Researcher: The target is a bacterial DUF924 domain-containing protein, possibly just one domain of it: MNNTIEAILTFWFGELDEHGYAAEERNKLWFQGGAATDAAIRTQFGAVHKQAQQGELDHWAGQPRGRLALIIVLDQFSRNIFRGSGAAFSGDSKALELCQEGLRLQHDLQLAPSEQVFFYLPLEHSENLADQKRCVELYTKLRDAAPPAYRKRAQSNLDYAVKHQEIIEQFGRFPHRNKALGRTSTEQEQRYLETATTFGQ

The starting nanobody, numbered sequentially along its chain: QVQLVESGGGLVQAGDSLRLSCAASGRIGYVLAMGWFRQAPGKERERVASISLLSGSTDYADSVKGRFTISRDNAKRTLYLQMNTLKPEDTAVYYCAAKDFFGDIYWGQGTQVTVSS

Co-folded model of the target and the binder:
């Protein structure tokens, strides 16, 4: 019954250590990606991803670990399955709702630190400034609570949350998504995006 | 952070071809563009070629147009620079660069290309 939930969490986190942290090598899975990773997720979890999008797994959200698995499927696996397409973002709204409801229910507090990082990640992906501020607050708490051996990782996650908030403060949205979402860039966003090709030259 | 590692440099004769590779790792999901720069002794670093990861658009310095081709293999997370019809003035340390959507630029350590006349 919970085998699929636990399969998702084991795939994503591996075994957590005694302090609730995933092994450092998991960063490659999470942030580097690649065609092999995308194919593995598509093969192993493609059917479950469709079920999640269709609302068939919403009952998982009744428990903290089920909510987390559902968030990961909608927020993270969508990006692996639909890389390069606007469909990569199609689960973000639902993942955000699951995160926000989970925060009200204090489901995040029943999870390990590495698990909490991904529980909050939908806030980092939101184009709403209040959500961005909440994300920075939550990652600050994770950094402050981290044991010394883990503080560098926690600080890195906080740094990226701050950078995301700064983009939303500047533009009100993520300009790098505009092409994939079929959104017309403003003149300010075009200048921002165009400097990438010339590296400021 | 993004880590970039160049390879493929070396000593060649004028008119030869050479292909540089750059392996990217780390948090590469935020990268918007990649490029090749070069720095000859006593000169400033100059852009050679760049590619947008959003559009696939490429751009080249005038001095290399028609001779150099930038490309990327997304599956391998590798950036390439194909350098044809090499000239002694192409002699430089060649650097791989990446720019993320936060505005940060990451550099490799460089690979030496020496073209003898």
């Amino acid at each position: 019954m919970n085998n699929t939930i636990e399969a998702i969490l084991t795939f994503w986190f591996g075994e957590l250590d005694e302090h609730g942290y995933a092994a450092e090598e998991r960063n490659k899975l999470w942030f580097q990606g690649g065609a092999a990773t995308d194919a593995a997720i598509r093969t192993q979890f493609g059917a479950v991803h469709k079920q999640a999008q269709q609302g068939e797994l919403d009952h998982w959200a009744g428990q903290p670990r089920g909510r987390l698995a559902l968030i990961i499927v909608l927020d993270q696996f969508s990006r692996n399955i639909f890389r390069g397409s606007g469909a990569a973002f199609s689960g973000d709204s639902k993942a955000l709702e699951l995160c926000q409801e989970g925060l009200r229910l204090q489901h995040d507090l029943q999870l390990a630190p590495s698990e909490q990082v991904f529980f909050y990640l939908p806030l980092e992906h939101s184009e709403n400034l209040a959500d961005q501020k909440r994300c920075v607050e939550l990652y600050t708490k994770l950094r402050d609570a981290a044991p010394p051996a883990y503080r560098k990782r926690a600080q890195s996650n906080l740094d990226y949350a701050v950078k995301h908030q700064e983009i939303i403060e500047q533009f009100g949205r993520f300009p790098h998504r505009n092409k994939a979402l079929g959104r017309t860039s403003t003149e300010q966003e075009q200048r921002y995006l165009e400097t990438a090709t010339t590296f400021g030259q | 952070q993004v880590q970039l590692v160049e390879s493929g440099g070396g000593l060649v004769q004028a008119g030869d071809s050479l292909r540089l590779s750059c392996a990217a790792s780390g948090r590469i999901g935020y990268v918007l563009a990649m490029g090749w720069f070069r720095q000859a002794p006593g000169k400033e670093r100059e852009r050679v070629a760049s590619i947008s990861l959003l559009s696939g658009s490429t751009d080249y310095a005038d001095s290399v147009k028609g001779r150099f081709t930038i490309s990327r293999d997304n599956a391998k997370r590798t950036l390439y620079l194909q350098m044809n019809t090499l000239k002694p003035e192409d002699t430089a340390v060649y650097y791989c660069a990446a720019k993320d959507f936060f505005g940060d630029i990451y550099w490799g350590q460089g690979t030496q290309v020496t073209v003898s006349s």

Modeller: The structures and the direction of every binding change are computed predictions, with no measurement to confirm them.

Researcher: What happens with D to Q at position 59? This CDR2 aspartate only grazes the target's T197.

Modeller: The mutation is predicted to be neutral. Glutamine packs against T197, but that contact apparently adds little, and the starting design remains the running best.

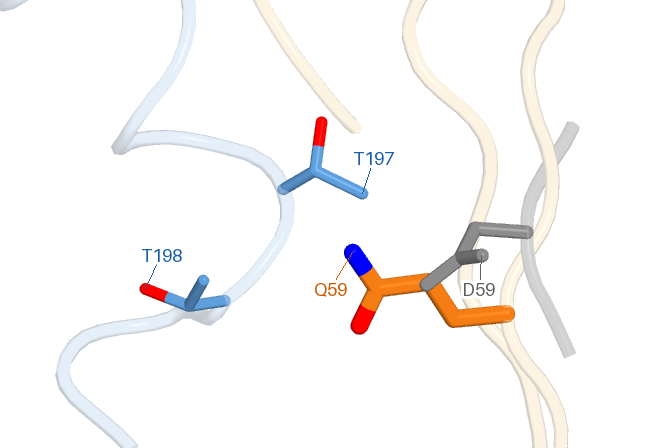
D to Q at position 59 near target T197 and T198, with the old side chain gray, the new one orange and target residues blue. Each close-up shows one of several predicted models, with close polar atoms joined by dashes; some don't hold up in repeat predictions, and the text doesn't count them.

Researcher: And S to Y at position 52? That CDR2 serine also just brushes target T197.

Modeller: It is predicted to diminish binding sharply, and the variant has no reliable placement on the target. There is probably too little room for an aromatic ring, so serine stays.

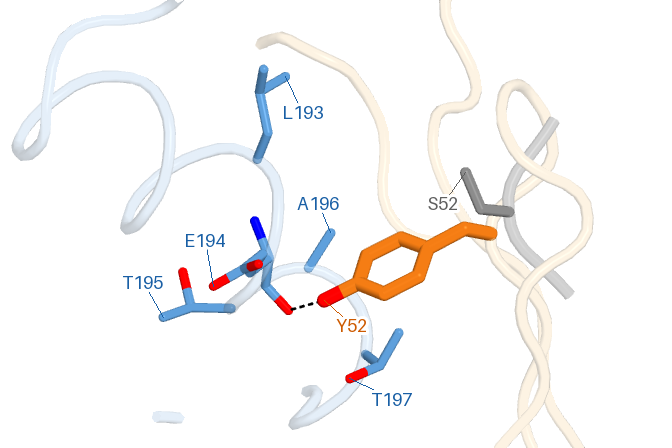
S to Y at position 52, beside target residues L193 to T197.

Researcher: What about L to I at position 54, in CDR2? The leucine's backbone hydrogen-bonds to target K179.

Modeller: That is predicted to be deleterious. Isoleucine scarcely reaches K179, and the hydrogen bond goes. Branching next to the backbone may shift the loop. Binder S25 gains packing on target Q32, and binder Y30 gains contacts with target H164 and H176, but leucine remains preferable.

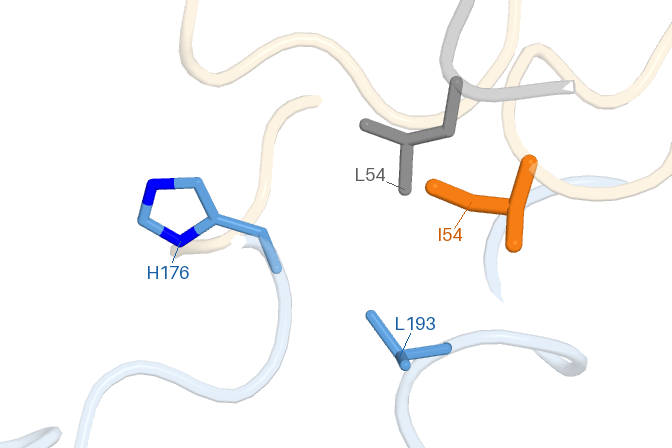
L to I at position 54, with target H176 and L193.

Researcher: Take G to F at position 35 with F to D at position 102. The CDR1 glycine hardly touches target F199, while the CDR3 phenylalanine packs against target Y160, K163, H164 and I167.

Modeller: The pair is predicted to diminish binding severely, leaving no dependable pose, and is dropped. Aspartate cannot reproduce the ring's broad packing, and a phenylalanine at 35 may crowd F199. Either could be responsible.

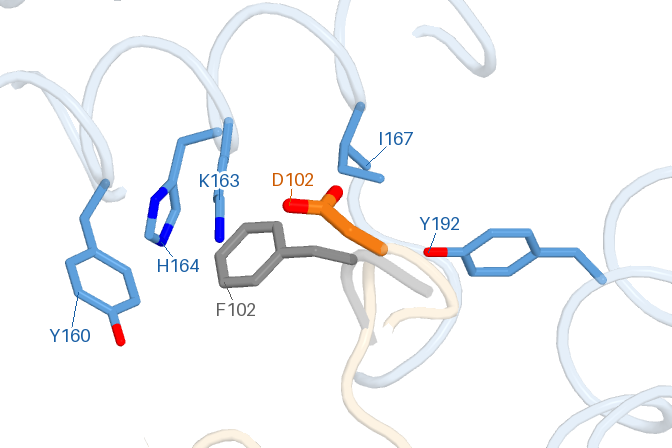
F to D at position 102, overlaid on the earlier pose, with target Y160, K163, H164, I167 and Y192.

Researcher: How about G to N at position 26 with A to W at position 98? The CDR1 glycine skims target F31 and Q32, and the CDR3 alanine skims target F199.

Modeller: Together they are predicted to be deleterious, so neither is kept. Asparagine only brushes F31, and tryptophan only brushes F199. Binder R27 gains a salt bridge to target E124, and binder Y30 and L32 reach target H176. However, Y30 leaves target Y160, and binder S50 loses its hydrogen bond to the target's T197 backbone. The added bulk seems to rearrange the interface, though neither mutation can be singled out.

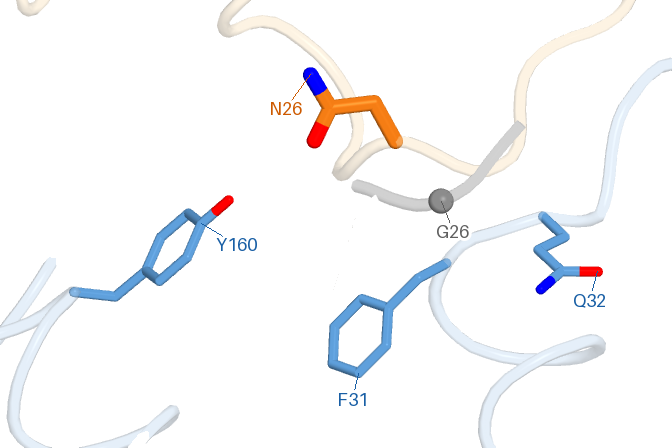
G to N at position 26, near target F31, Q32 and Y160.

Researcher: What does Y to S at position 106 do? This CDR3 tyrosine lightly touches target Y160 and K163.

Modeller: Predicted binding is essentially unchanged. Serine makes no lasting target contact, which suggests the ring contributes little. The running best stands.

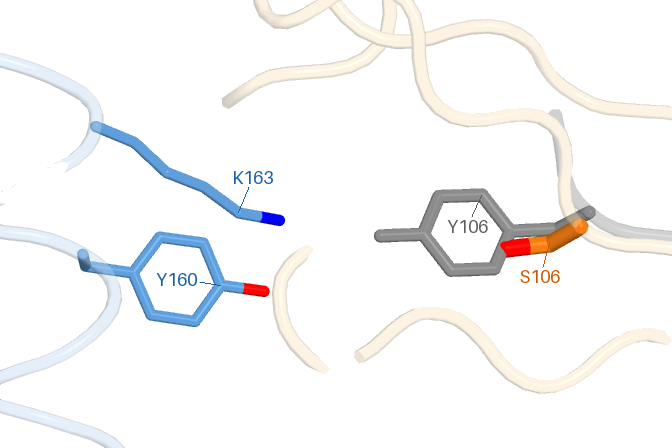
Y to S at position 106, with target Y160 and K163.

Researcher: Consider R to M at position 27 with D to Y at position 59. The CDR1 arginine packs on target F31 and Y160 and hydrogen-bonds to N157, while the aspartate grazes target T197.

Modeller: This variant is predicted to be neutral and is not carried forward. Methionine preserves the packing, plausibly standing in for arginine's hydrocarbon stem, and trades the N157 bond for one between its backbone and F31's. Tyrosine finds no stable partner. Elsewhere, contacts form with target Q32 and H164, while binder Y30's packing on Y160 and binder S50's bond to T197 disappear. Gains and losses may cancel.

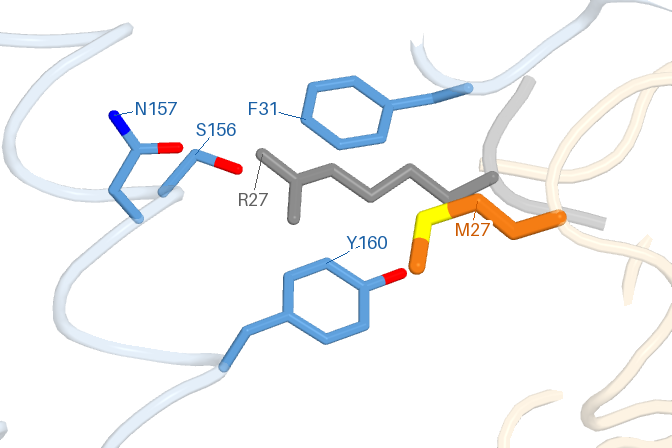
R to M at position 27, among target F31, S156, N157 and Y160.

Researcher: And F to R at both positions 101 and 102, in CDR3? F101 packs on target I167, F174 and H176, and its backbone hydrogen-bonds to Y192. F102 lies against target Y160, K163, H164 and I167.

Modeller: The double mutation is predicted to be strongly deleterious, with no convincing pose. Flexible, charged side chains probably suit this largely aromatic and nonpolar patch poorly, especially beside the positive K163. Their separate effects are unknown, and both phenylalanines stay.

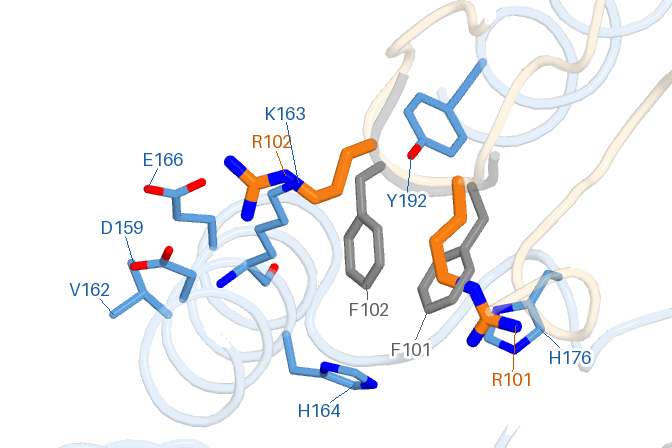
F to R at positions 101 and 102, overlaid on the earlier pose, with target residues including K163, H164, H176 and Y192.

Researcher: What about K to I at position 99? This CDR3 lysine packs on target T195, A196 and F199 and hydrogen-bonds to the T195 backbone.

Modeller: It is predicted to be neutral, so lysine remains. Isoleucine loses T195 but still packs on A196 and F199, suggesting that nonpolar contact matters more here than charge.

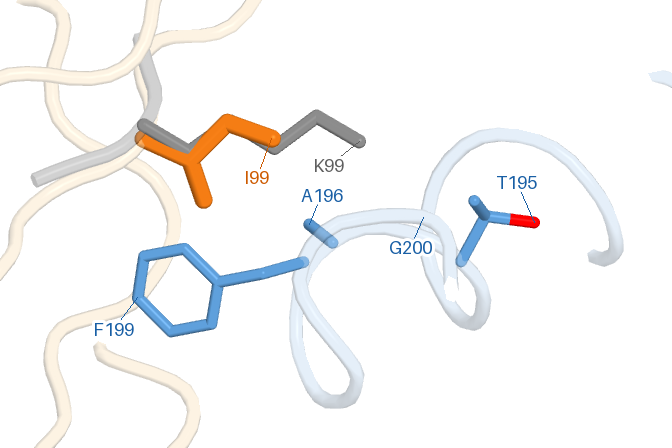
K to I at position 99, with target T195, A196, F199 and G200.

Researcher: S to E at position 55? The CDR2 serine makes only glancing contact with target K179.

Modeller: Binding is predicted to diminish greatly, and the variant is set aside. No trustworthy pose emerges, despite the possibility of a salt bridge to K179. The contacts do not explain why.

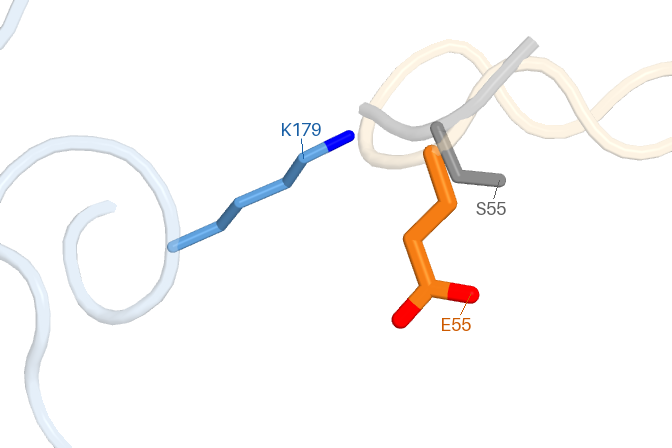
S to E at position 55, overlaid on the earlier pose, near target K179.

Researcher: How does G to V at position 35 fare alone? The glycine sits just within reach of target F199.

Modeller: It is predicted to be deleterious. Valine packs on F199, but binder A33 and S50 lose their packing on that ring, and S50 loses its bond to target T197. New hydrogen bonds from binder Y30 and K99 to the target do not compensate. Glycine stays, probably because it leaves the ring room to settle.

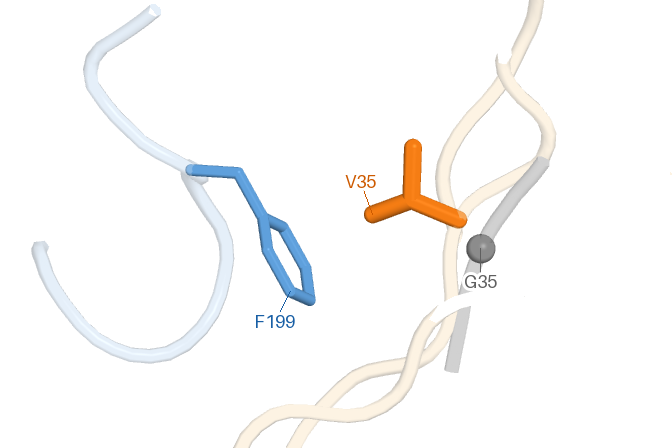
G to V at position 35, beside target F199.

Researcher: What about Y to K at position 106, where the tyrosine brushes target Y160 and K163?

Modeller: This mutation is predicted to diminish binding drastically, with no credible pose, and is dropped. Serine is tolerated here, so losing the ring is an unlikely cause. Repulsion between the new lysine and K163 is more plausible.

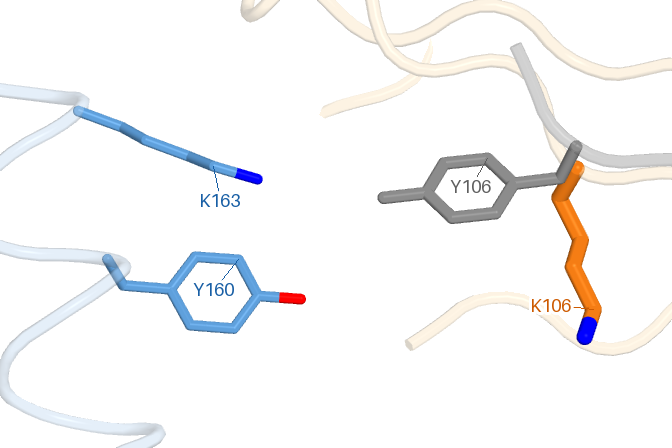
Y to K at position 106, with target Y160 and K163.

Researcher: Take G to Q at position 29 with I to T at position 105. The CDR1 glycine grazes target F31, and the CDR3 isoleucine packs on target F199.

Modeller: The combination is predicted to boost binding and becomes the running best. Glutamine packs on F31, and their backbones form a hydrogen bond. Threonine keeps the F199 contact, although binder S50 loses its bond to target T197. The firmer hold on F31 is a plausible reason, but neither mutation is tested alone.

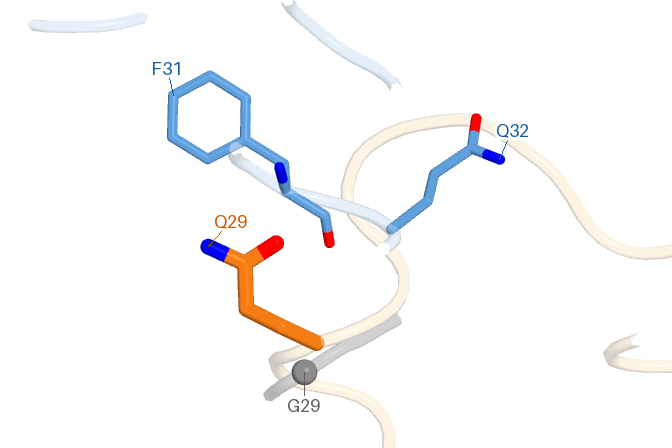
G to Q at position 29, with target F31 and Q32.

Researcher: From there, what about A to I at position 97 with T to V at position 105? Both CDR3 residues pack against target F199.

Modeller: The predicted effect is neutral. Isoleucine maintains contact with F199, while valine has no persistent target contact. Extra hydrophobicity around the ring seems to bring no net gain, so alanine and threonine remain.

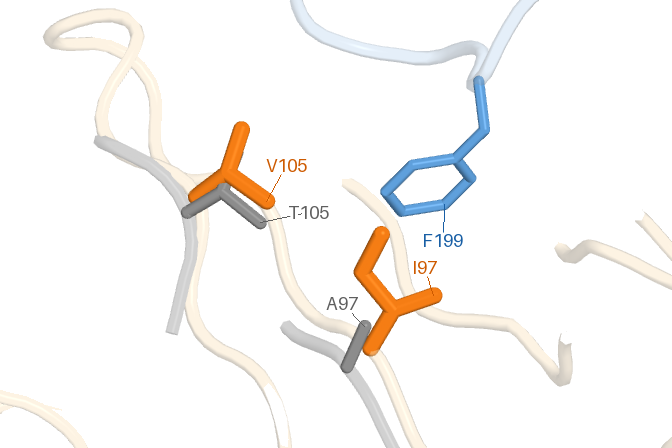
A to I at position 97 and T to V at position 105, around target F199.

Researcher: And D to R at position 59? In the running best, the aspartate has no regular contact with the target.

Modeller: Arginine is predicted to be beneficial, making this the running best. It forms a salt bridge with target E194, packs on T198 and hydrogen-bonds to the Q201 backbone. The earlier variants with glutamine or tyrosine here are predicted to be neutral, so arginine's reach and positive charge probably matter more than removing the acid.

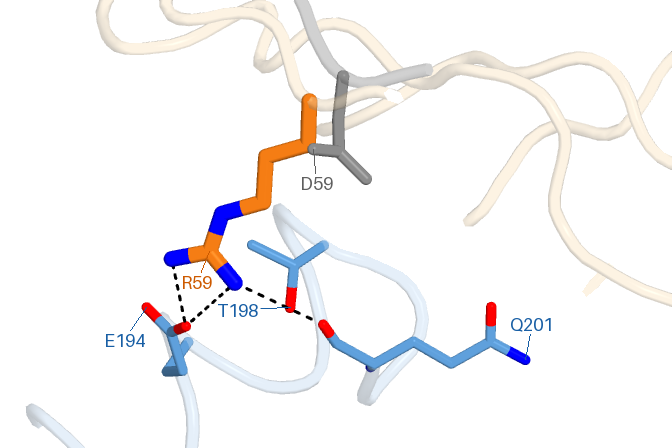
D to R at position 59, with target E194, T198 and Q201.

Researcher: What happens with I to T at position 28? This CDR1 isoleucine packs against target Q32.

Modeller: Predicted binding stays about level, and isoleucine is retained. Threonine exchanges the packing for a hydrogen bond to the Q32 backbone, while binder R27 loses one to target S156. It looks like an even trade.

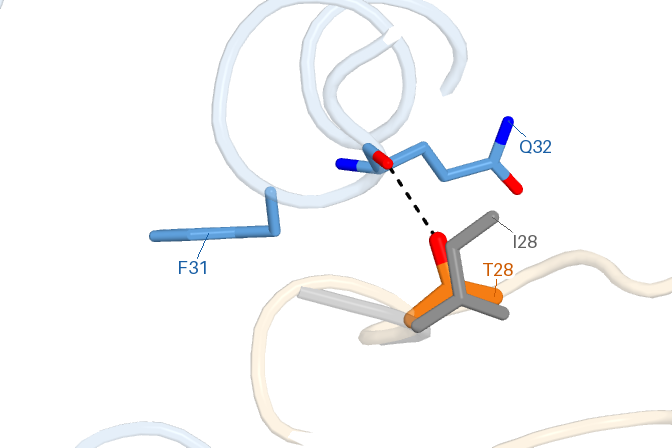
I to T at position 28, near target F31 and Q32.

Researcher: How about G to L at position 103? The CDR3 glycine scarcely touches target Y192.

Modeller: It is predicted to boost binding and joins the running best. Leucine packs on target Y192, T195 and A196, probably covering nonpolar surface that glycine leaves bare. Binder L32 also gains packing on A196, while binder R77 loses a hydrogen bond to the target's G33 backbone.

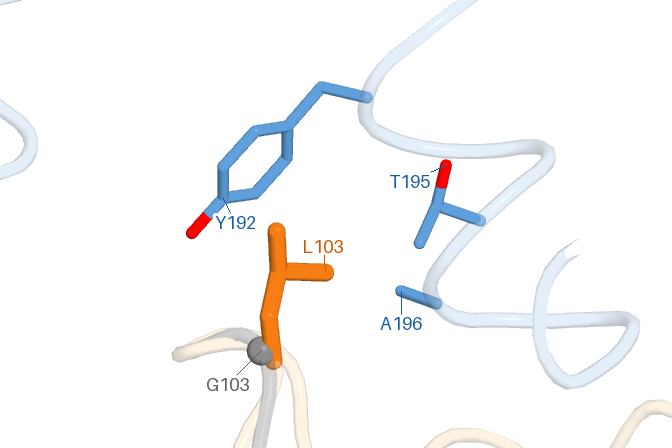
G to L at position 103, with target Y192, T195 and A196.

Researcher: Which design is best overall?

Modeller: The one carrying Q29, R59, L103 and T105. It is predicted to bind far better than the starting nanobody, with a confidently modelled interface. Its sequence is: QVQLVESGGGLVQAGDSLRLSCAASGRIQYVLAMGWFRQAPGKERERVASISLLSGSTRYADSVKGRFTISRDNAKRTLYLQMNTLKPEDTAVYYCAAKDFFLDTYWGQGTQVTVSS

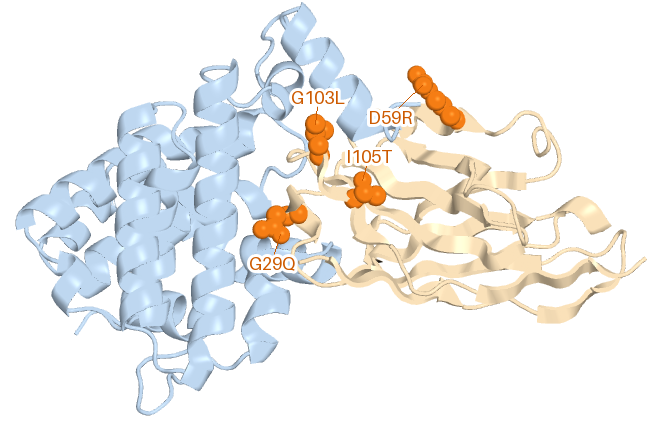
The final complex, with the target pale blue, the binder pale orange and the side chains that differ from the start as orange spheres.

Researcher: So what does this target want from a binder?

Modeller: The predictions favor aromatic rings at binder positions 101 and 102, against the target surface around Y160, H164, I167 and H176. Beside them, leucine at 103 covers target Y192, T195 and A196, and binder D104 pairs with target K163. Target F199 sits among binder A33, F37, S50, A97, K99 and T105, and fares best with glycine at 35. In CDR1, long side chains at 27 and 29 pack on target F31. In CDR2, the predictions favor leucine at 54 and an arginine at 59 that reaches target E194.

They disfavor bulk at 35 or 52, isoleucine at 54, glutamate at 55, lysine at 106 and replacing both CDR3 phenylalanines with charged residues. Added size appears to pay where it reaches open surface or a complementary charge without displacing neighboring contacts.